Engineer: The target is archaeal ribonuclease P protein component 4: MKTDPKLHALILERIGRLMGLAEENQRKNPSRAKRYVALAGRMSTRYRVRMPERFKKRICKVCSRYWIPGYNVTVRLNRRNRTVEYRCECGALRRFGYTEKKK

The starting nanobody, numbered sequentially along its chain, is: DVQLVESGGGLVQPGGSLRLSCAASGDTSNIFLMGWYRQAPGKQRELVATINIYGRTEYADSVKGRFTISRDNAKNTVYLQMNSLRPEDTAVYYCNAYVLLEDGSADSYWGQGTLVTVSS

This is the structural model for those sequences.
């Protein structure tokens, strides 16, 4: 089943809004934030719209928390490997690259 | 973008003290780590000290006990208090900040540097 391009764009926008709501609620209403993450995931699956990587990288793969650095996830640099390391409160670990901005 | 401006460098005698300041401006809300590096002529830039947004610090072994990094969150400013200065601390000192990006990665930014000279 192919997703109409206009519907695809609408679903992406809706996923983005749900992720914004998850961010807004994570501190005061963590269970509500988790529900918004779950809804975004269900929309992605139902409409065959891939979850953008920028959103996947903000969600703990183990416990589904929306990551807020310094609040529920610790962020550290690994200069040797040139990575940013995220350690969730639940113990999960993820790594991403970083770039020196110059010029 | 983030702009970093260092100040406080100068000439000081061995055993003296200096306090460096680094003010961050621009899109500072996603800074998660700031710090100081230094580079002496003919040498590689080396880490001196870092401080994260929650006040946790790290120091190079060569400066432990003599240098203290601190920050003022209200002003987005970090300080490096340098005591018991030695000629080998002579270098250009650079402020550095790491900014988290939406995709989980980071960019780093550098100041222009401030010269610290320790000599009799």
């Amino acid at each position: 089943m192919k997703t109409d391009p206009k519907l695809h764009a609408l679903i992406l926008e809706r996923i983005g809004r749900l992720m914004g709501l998850a961010e807004e609620n994570q501190r005061k209403n963590p269970s509500r934030a988790k529900r918004y993450v779950a809804l975004a995931g269900r929309m992605s699956t139902r409409y065959r719209v891939r979850m953008p990587e920028r959103f996947k990288k903000r969600i703990c793969k183990v416990c589904s928390r929306y990551w807020i650095p310094g609040y529920n996830v610790t962020v550290r640099l690994n200069r040797r490997n040139r990575t940013v390391e995220y350690r969730c409160e639940c113990g999960a670990l993820r790594r991403f690259g970083y770039t020196e901005k110059k010029k | 973008d983030v702009q970093l401006v260092e100040s406080g460098g100068g000439l000081v005698q061995p055993g003296g003290s200096l306090r460096l300041s680094c003010a961050a401006s621009g899109d500072t809300s996603n800074i998660f780590l700031m710090g100081w590096y230094r580079q002496a002529p003919g040498k590689q830039r080396e880490l001196v000290a870092t401080i994260n947004i929650y006040g946790r610090t790290e120091y190079a072994d060569s400066v432990k006990g003599r240098f203290t990094i601190s920050r003022d969150n209200a002003k987005n400013t970090v300080y490096l208090q340098m005591n018991s200065l030695r000629p080998e601390d002579t270098a250009v000192y650079y402020c550095n900040a790491y900014v988290l990006l939406e995709d989980g990665s980071a960019d780093s930014y550098w100041g222009q540097g401030t010269l610290v000279t320790v000599s009799s």

Analyst: Every structure and outcome here is computed; none comes from measurement.

Engineer: What does A106F do in CDR3, where the alanine pairs backbone to backbone with target T99?

Analyst: It is predicted to be very harmful, leaving no reliable pose. The ring may not fit this arrangement.

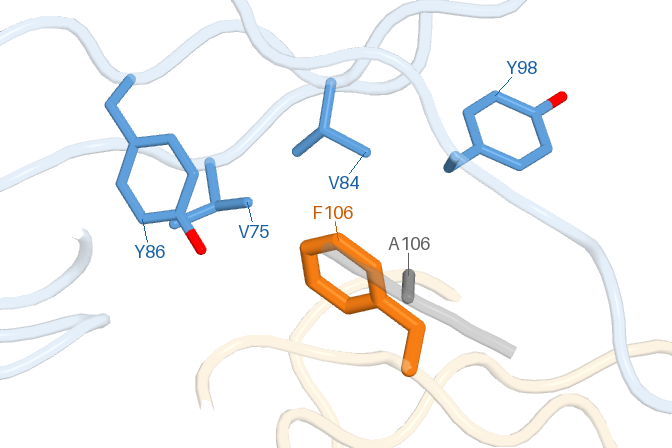
A106F beside target V75, V84, Y86 and Y98, with the old side chain gray, the new one orange and target residues blue. The close-ups each come from a single predicted structure, whose polar contacts are dashed; the text goes by what most predictions agree on, which may be fewer bonds.

Engineer: And S105H? This CDR3 serine only grazes target V84, F96 and G97.

Analyst: It outperforms the start in silico and becomes the current lead. Histidine rests against target F96 and G97, and binder A106 gains a backbone hydrogen bond to G97. The ring probably helps seat the loop along that strand.

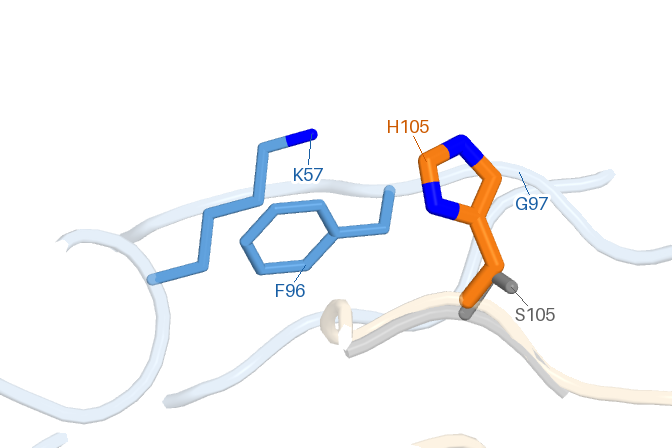
S105H with target K57, F96 and G97.

Engineer: What about F32G/Y109R? In CDR1, F32 contacts target V75 and V84; in CDR3, Y109 leans on target K101.

Analyst: Predicted binding is much weaker, with no dependable pose. Glycine gives up hydrophobic contact and arginine could repel the lysine, but their effects can't be separated.

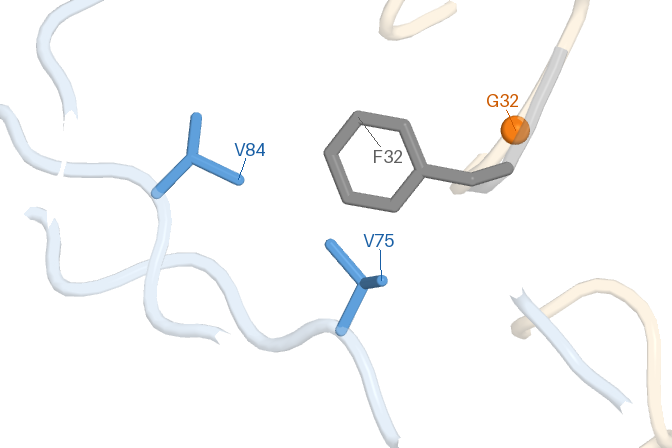
F32G with target V75 and V84, the variant laid onto the earlier design's pose.

Engineer: F32P/H105S replaces the same phenylalanine and removes the histidine from target F96 and G97. How does it fare?

Analyst: It badly underperforms in silico and finds no convincing pose. Proline may distort CDR1, although the design also undoes the earlier gain.

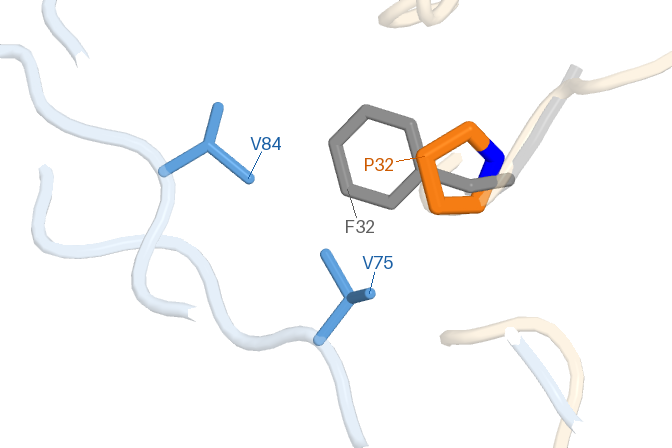
F32P with target V75 and V84.

Engineer: How about A106F on the current lead, where the alanine's backbone bonds to target G97 and T99?

Analyst: Again it is predicted to be very harmful, and the pose is uncertain. Histidine next door apparently doesn't help accommodate the ring.

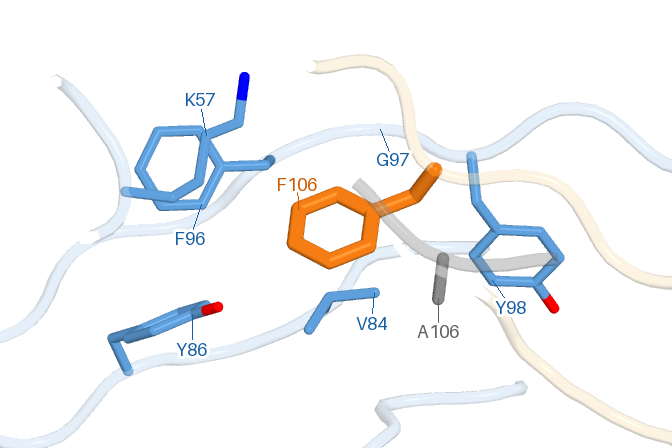
A106F with target K57, V84, Y86, F96, G97 and Y98.

Engineer: E102D shortens a CDR3 acid that brushes target R54 and R58. Does it matter?

Analyst: Predicted binding is essentially unchanged, so E102 stays. Aspartate settles against R54, and keeping the negative charge may be enough near these arginines.

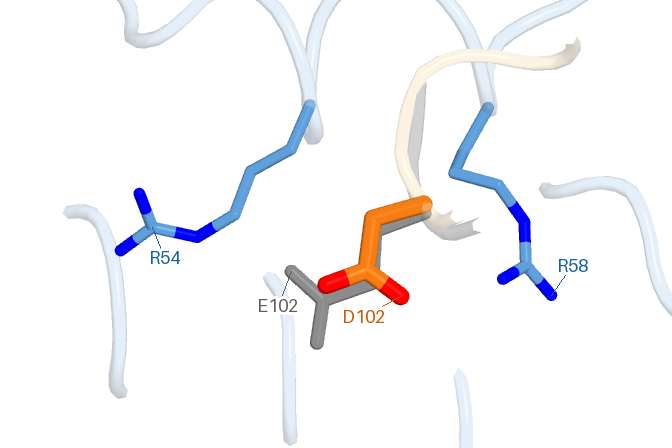
E102D with target R54 and R58.

Engineer: What of Y98L? The binder's CDR3 tyrosine lies against target L77 and the target's own Y98.

Analyst: This design is predicted to bind more tightly and becomes the current lead. Leucine only skims target V75, L77 and V84, but the pose shifts. Binder F32 leaves V84 and reaches target P69 and G70, while framework Y37 trades its hydrogen bond to target R79 for packing. The smaller side chain may permit a better overall fit.

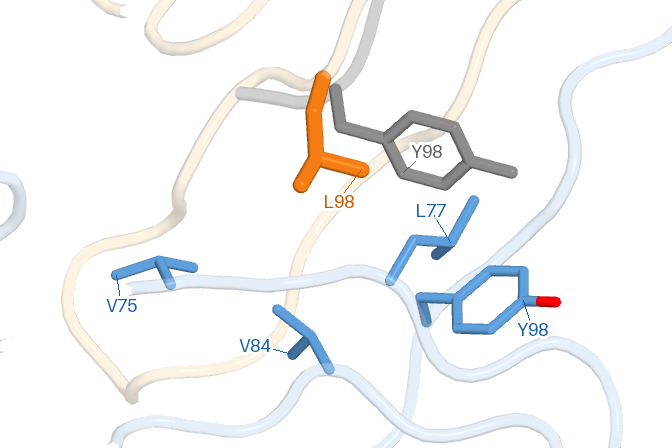
Y98L with target V75, L77, V84 and Y98.

Engineer: And I53S, at a CDR2 position with no lasting target contact?

Analyst: It is predicted to be harmless but brings no gain, so it isn't kept. Serine makes no lasting contact either, and some CDR3 contacts rearrange without net effect.

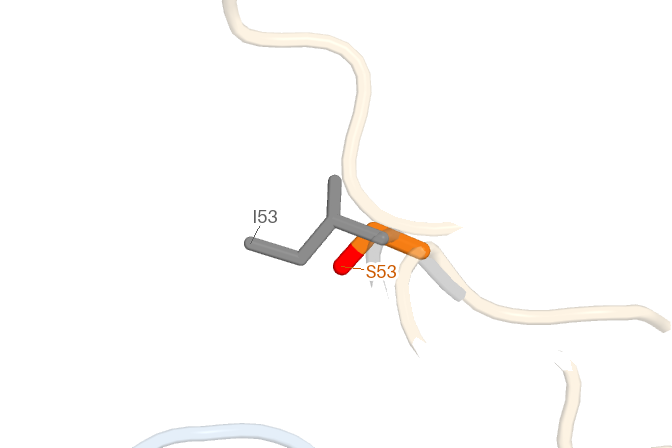
I53S, with no target residue close enough to be drawn.

Engineer: F32D puts an acid where the ring now covers target P69, G70 and V75. What happens?

Analyst: It performs about the same in silico, and the current lead stands. Aspartate holds no contact, while binder L98 packs against target L77 and the backbone of binder D103 bonds to target K57. The ring seems dispensable in this pose.

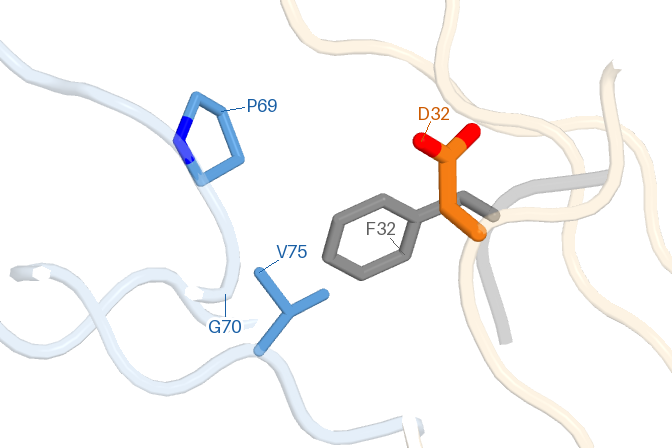
F32D with target P69, G70 and V75.

Engineer: What about R56L in CDR2? The arginine lies against target Y71 and hydrogen-bonds to its backbone.

Analyst: Much weaker binding is predicted. Leucine merely grazes target G70 and has no side-chain donor, so this loop probably needs arginine's reach and polar tip.

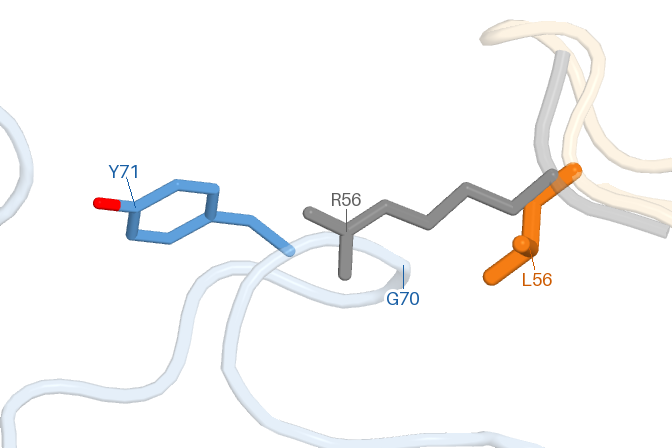
R56L with target G70 and Y71.

Engineer: And N52P/D107E? In CDR2, N52 hydrogen-bonds to the backbone of target G70; in CDR3, D107 forms a salt bridge with target K101.

Analyst: The pair underperforms by a wide margin in silico. Glutamate keeps the bridge, while proline touches target P69 and G70 without the hydrogen bond. Proline is the likelier cause, though it isn't tested alone.

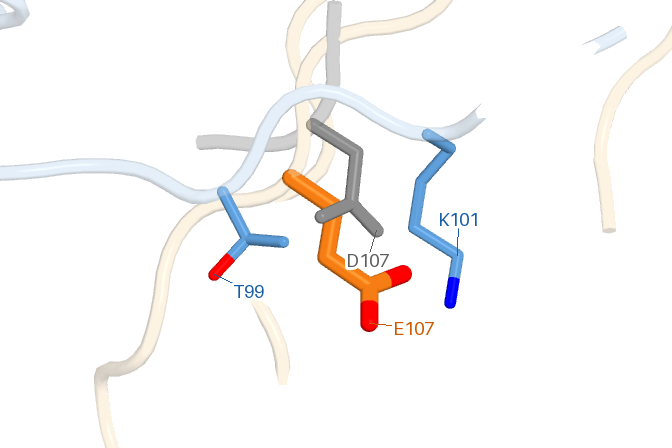
D107E with target T99 and K101.

Engineer: How does Y54R/L100E fare? CDR2's Y54 hydrogen-bonds to target R27 and packs against R27, G70 and Y71. CDR3's L100 contacts target P69 and V75.

Analyst: It is predicted to bind more weakly. Glutamate gains a salt bridge with target R58, but the new arginine sits near the like-charged R27. Repulsion or lost packing at either position could outweigh the bridge.

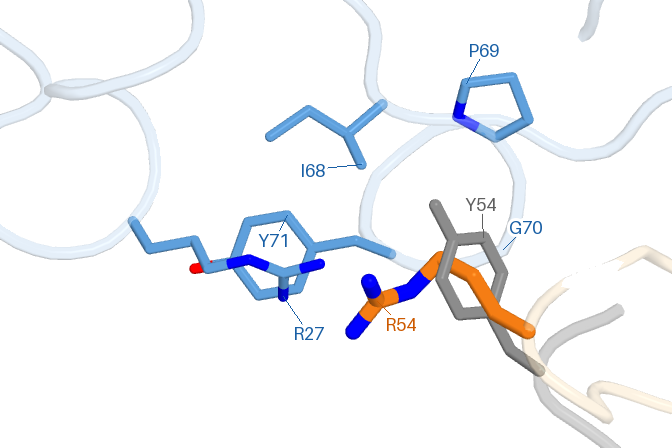
Y54R with target R27, I68, P69, G70 and Y71.

Engineer: L98A/H105G trims the leucine skimming target V75, L77 and V84, and the histidine on target F96 and G97. What follows?

Analyst: The combination is predicted to be harmful. Alanine just reaches L77, and glycine grazes V84, F96 and G97. New hydrogen bonds to target R79 apparently don't repay the lost bulk.

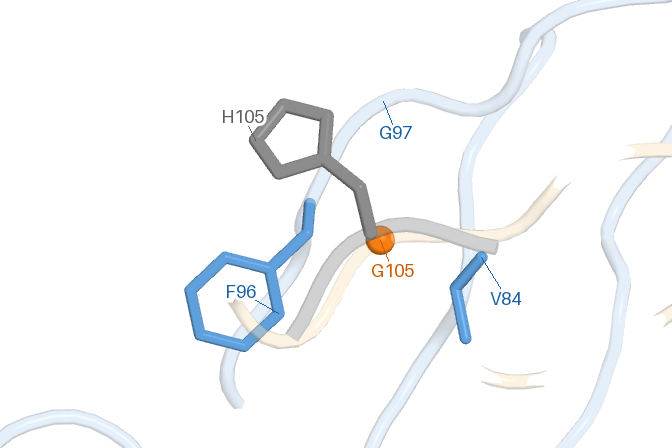
H105G with target V84, F96 and G97.

Engineer: What about N52Y/Y109D, changing the asparagine bonded to target G70 and the tyrosine against target K101?

Analyst: It underperforms the current lead in silico. The pose shifts, with the new tyrosine against target R76 and bonded to the backbone of target L77. Aspartate makes no lasting contact despite its charge. Either edit could be responsible.

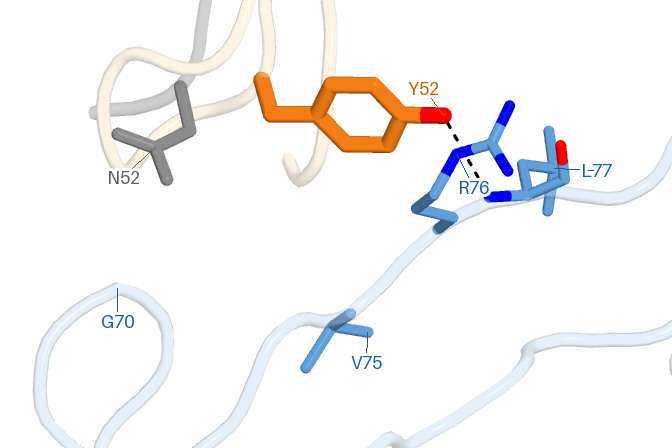
N52Y with target G70, V75, R76 and L77.

Engineer: And H105G alone, taking the ring off target F96 and G97?

Analyst: Predicted binding hardly moves, and H105 stays. Glycine lightly touches those residues and target V84 and Y86. Histidine seems less important since the pose shifted, which implicates L98A in the earlier pair.

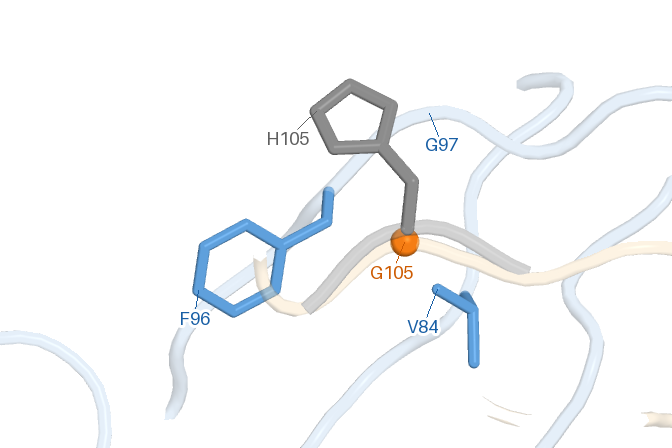
H105G with target V84, F96 and G97.

Engineer: E58D shortens the CDR2 acid that forms a salt bridge with target R76. Any effect?

Analyst: It is predicted to be neutral and isn't carried forward. Aspartate scarcely reaches R76, suggesting the bridge contributes little.

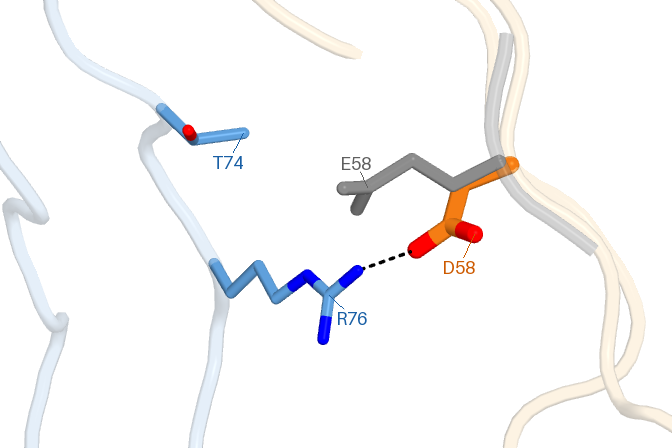
E58D with target T74 and R76.

Engineer: What does L100F do, where leucine sits against target P69 and V75?

Analyst: It is predicted to be very harmful, with no trustworthy pose. The rigid ring may be too bulky here.

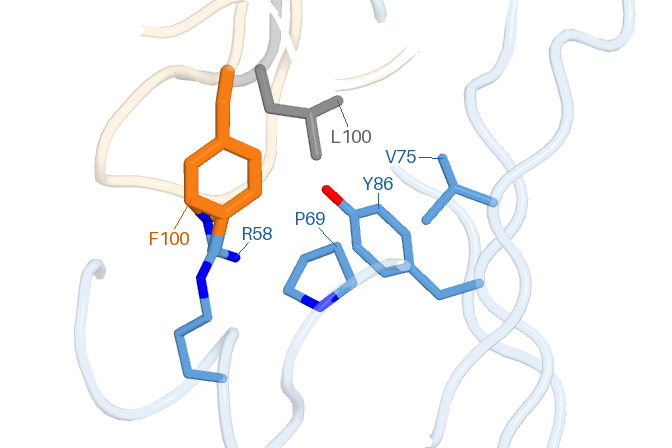
L100F with target R58, P69, V75 and Y86.

Engineer: And F32D/A106F? F32 covers target P69, G70 and V75, while A106 touches target V84 and pairs with the backbone of target G97 and T99.

Analyst: This design is predicted to bind far more tightly and becomes the current lead. The pose shifts. D32 forms a salt bridge with target R58, hydrogen-bonds to Y86 and touches P69. F106 nestles among target K57, V84, Y86, F96 and Y98, keeping the T99 backbone bond.

F32D alone is neutral and A106F is harmful in earlier backgrounds, so the edits may cooperate, with the smaller aspartate leaving room for the ring. However, A106F is never tried with Y98L unless F32D is also present, so the leucine may matter too.

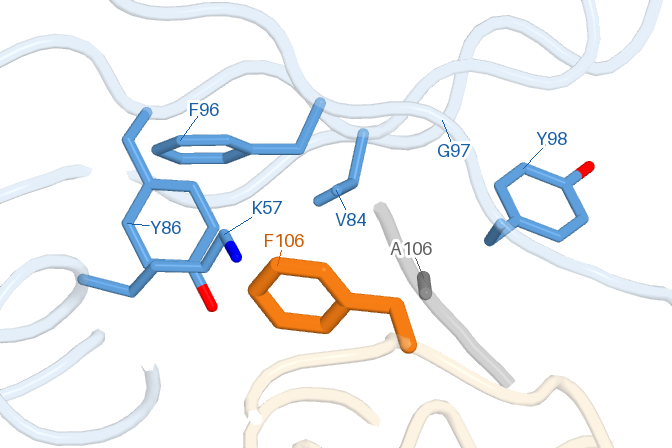
A106F with target K57, V84, Y86, F96, G97 and Y98, the old binder laid onto the new pose.

Engineer: Which design is best overall?

Analyst: F32D/Y98L/S105H/A106F, which far outperforms the start in silico and has a confidently modelled interface: DVQLVESGGGLVQPGGSLRLSCAASGDTSNIDLMGWYRQAPGKQRELVATINIYGRTEYADSVKGRFTISRDNAKNTVYLQMNSLRPEDTAVYYCNALVLLEDGHFDSYWGQGTLVTVSS

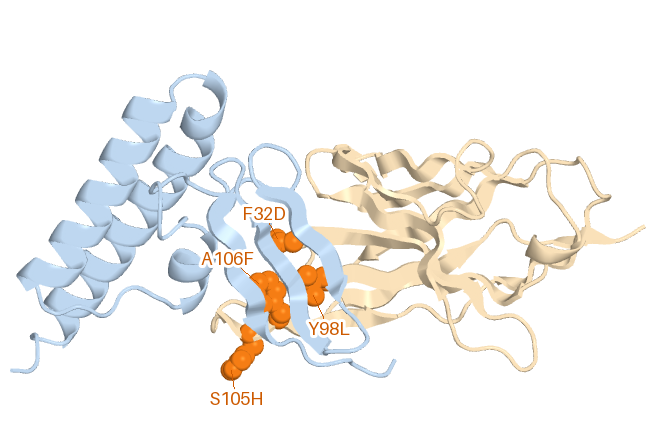
The whole final complex, with the target pale blue, the binder pale orange and side chains that differ from the start as orange spheres.

Engineer: So what does this target want from a binder?

Analyst: The predictions favor CDR3 running along the target's T99–K101 backbone, with an aromatic at binder 106 filling the patch around target V84, Y86 and F96. That ring is favored only alongside D32, which faces target R58, and L98, a medium-sized hydrophobe against target L77.

In CDR2, they favor R56 for hydrogen bonding to the target's G70–Y71 loop, and probably N52 and Y54, though those are only changed in pairs. Acids at binder 58, 102 and 107 meet target R76, R54 and K101, and length matters little at the first two. Binder 53 and 105 appear tolerant in the intermediate pose.

The predictions argue against leucine at binder 56, phenylalanine at 100, and phenylalanine at 106 without its companion edits. More tentatively, they disfavor alanine at 98, proline at 32 or 52, and positive charges beside target R27 or K101.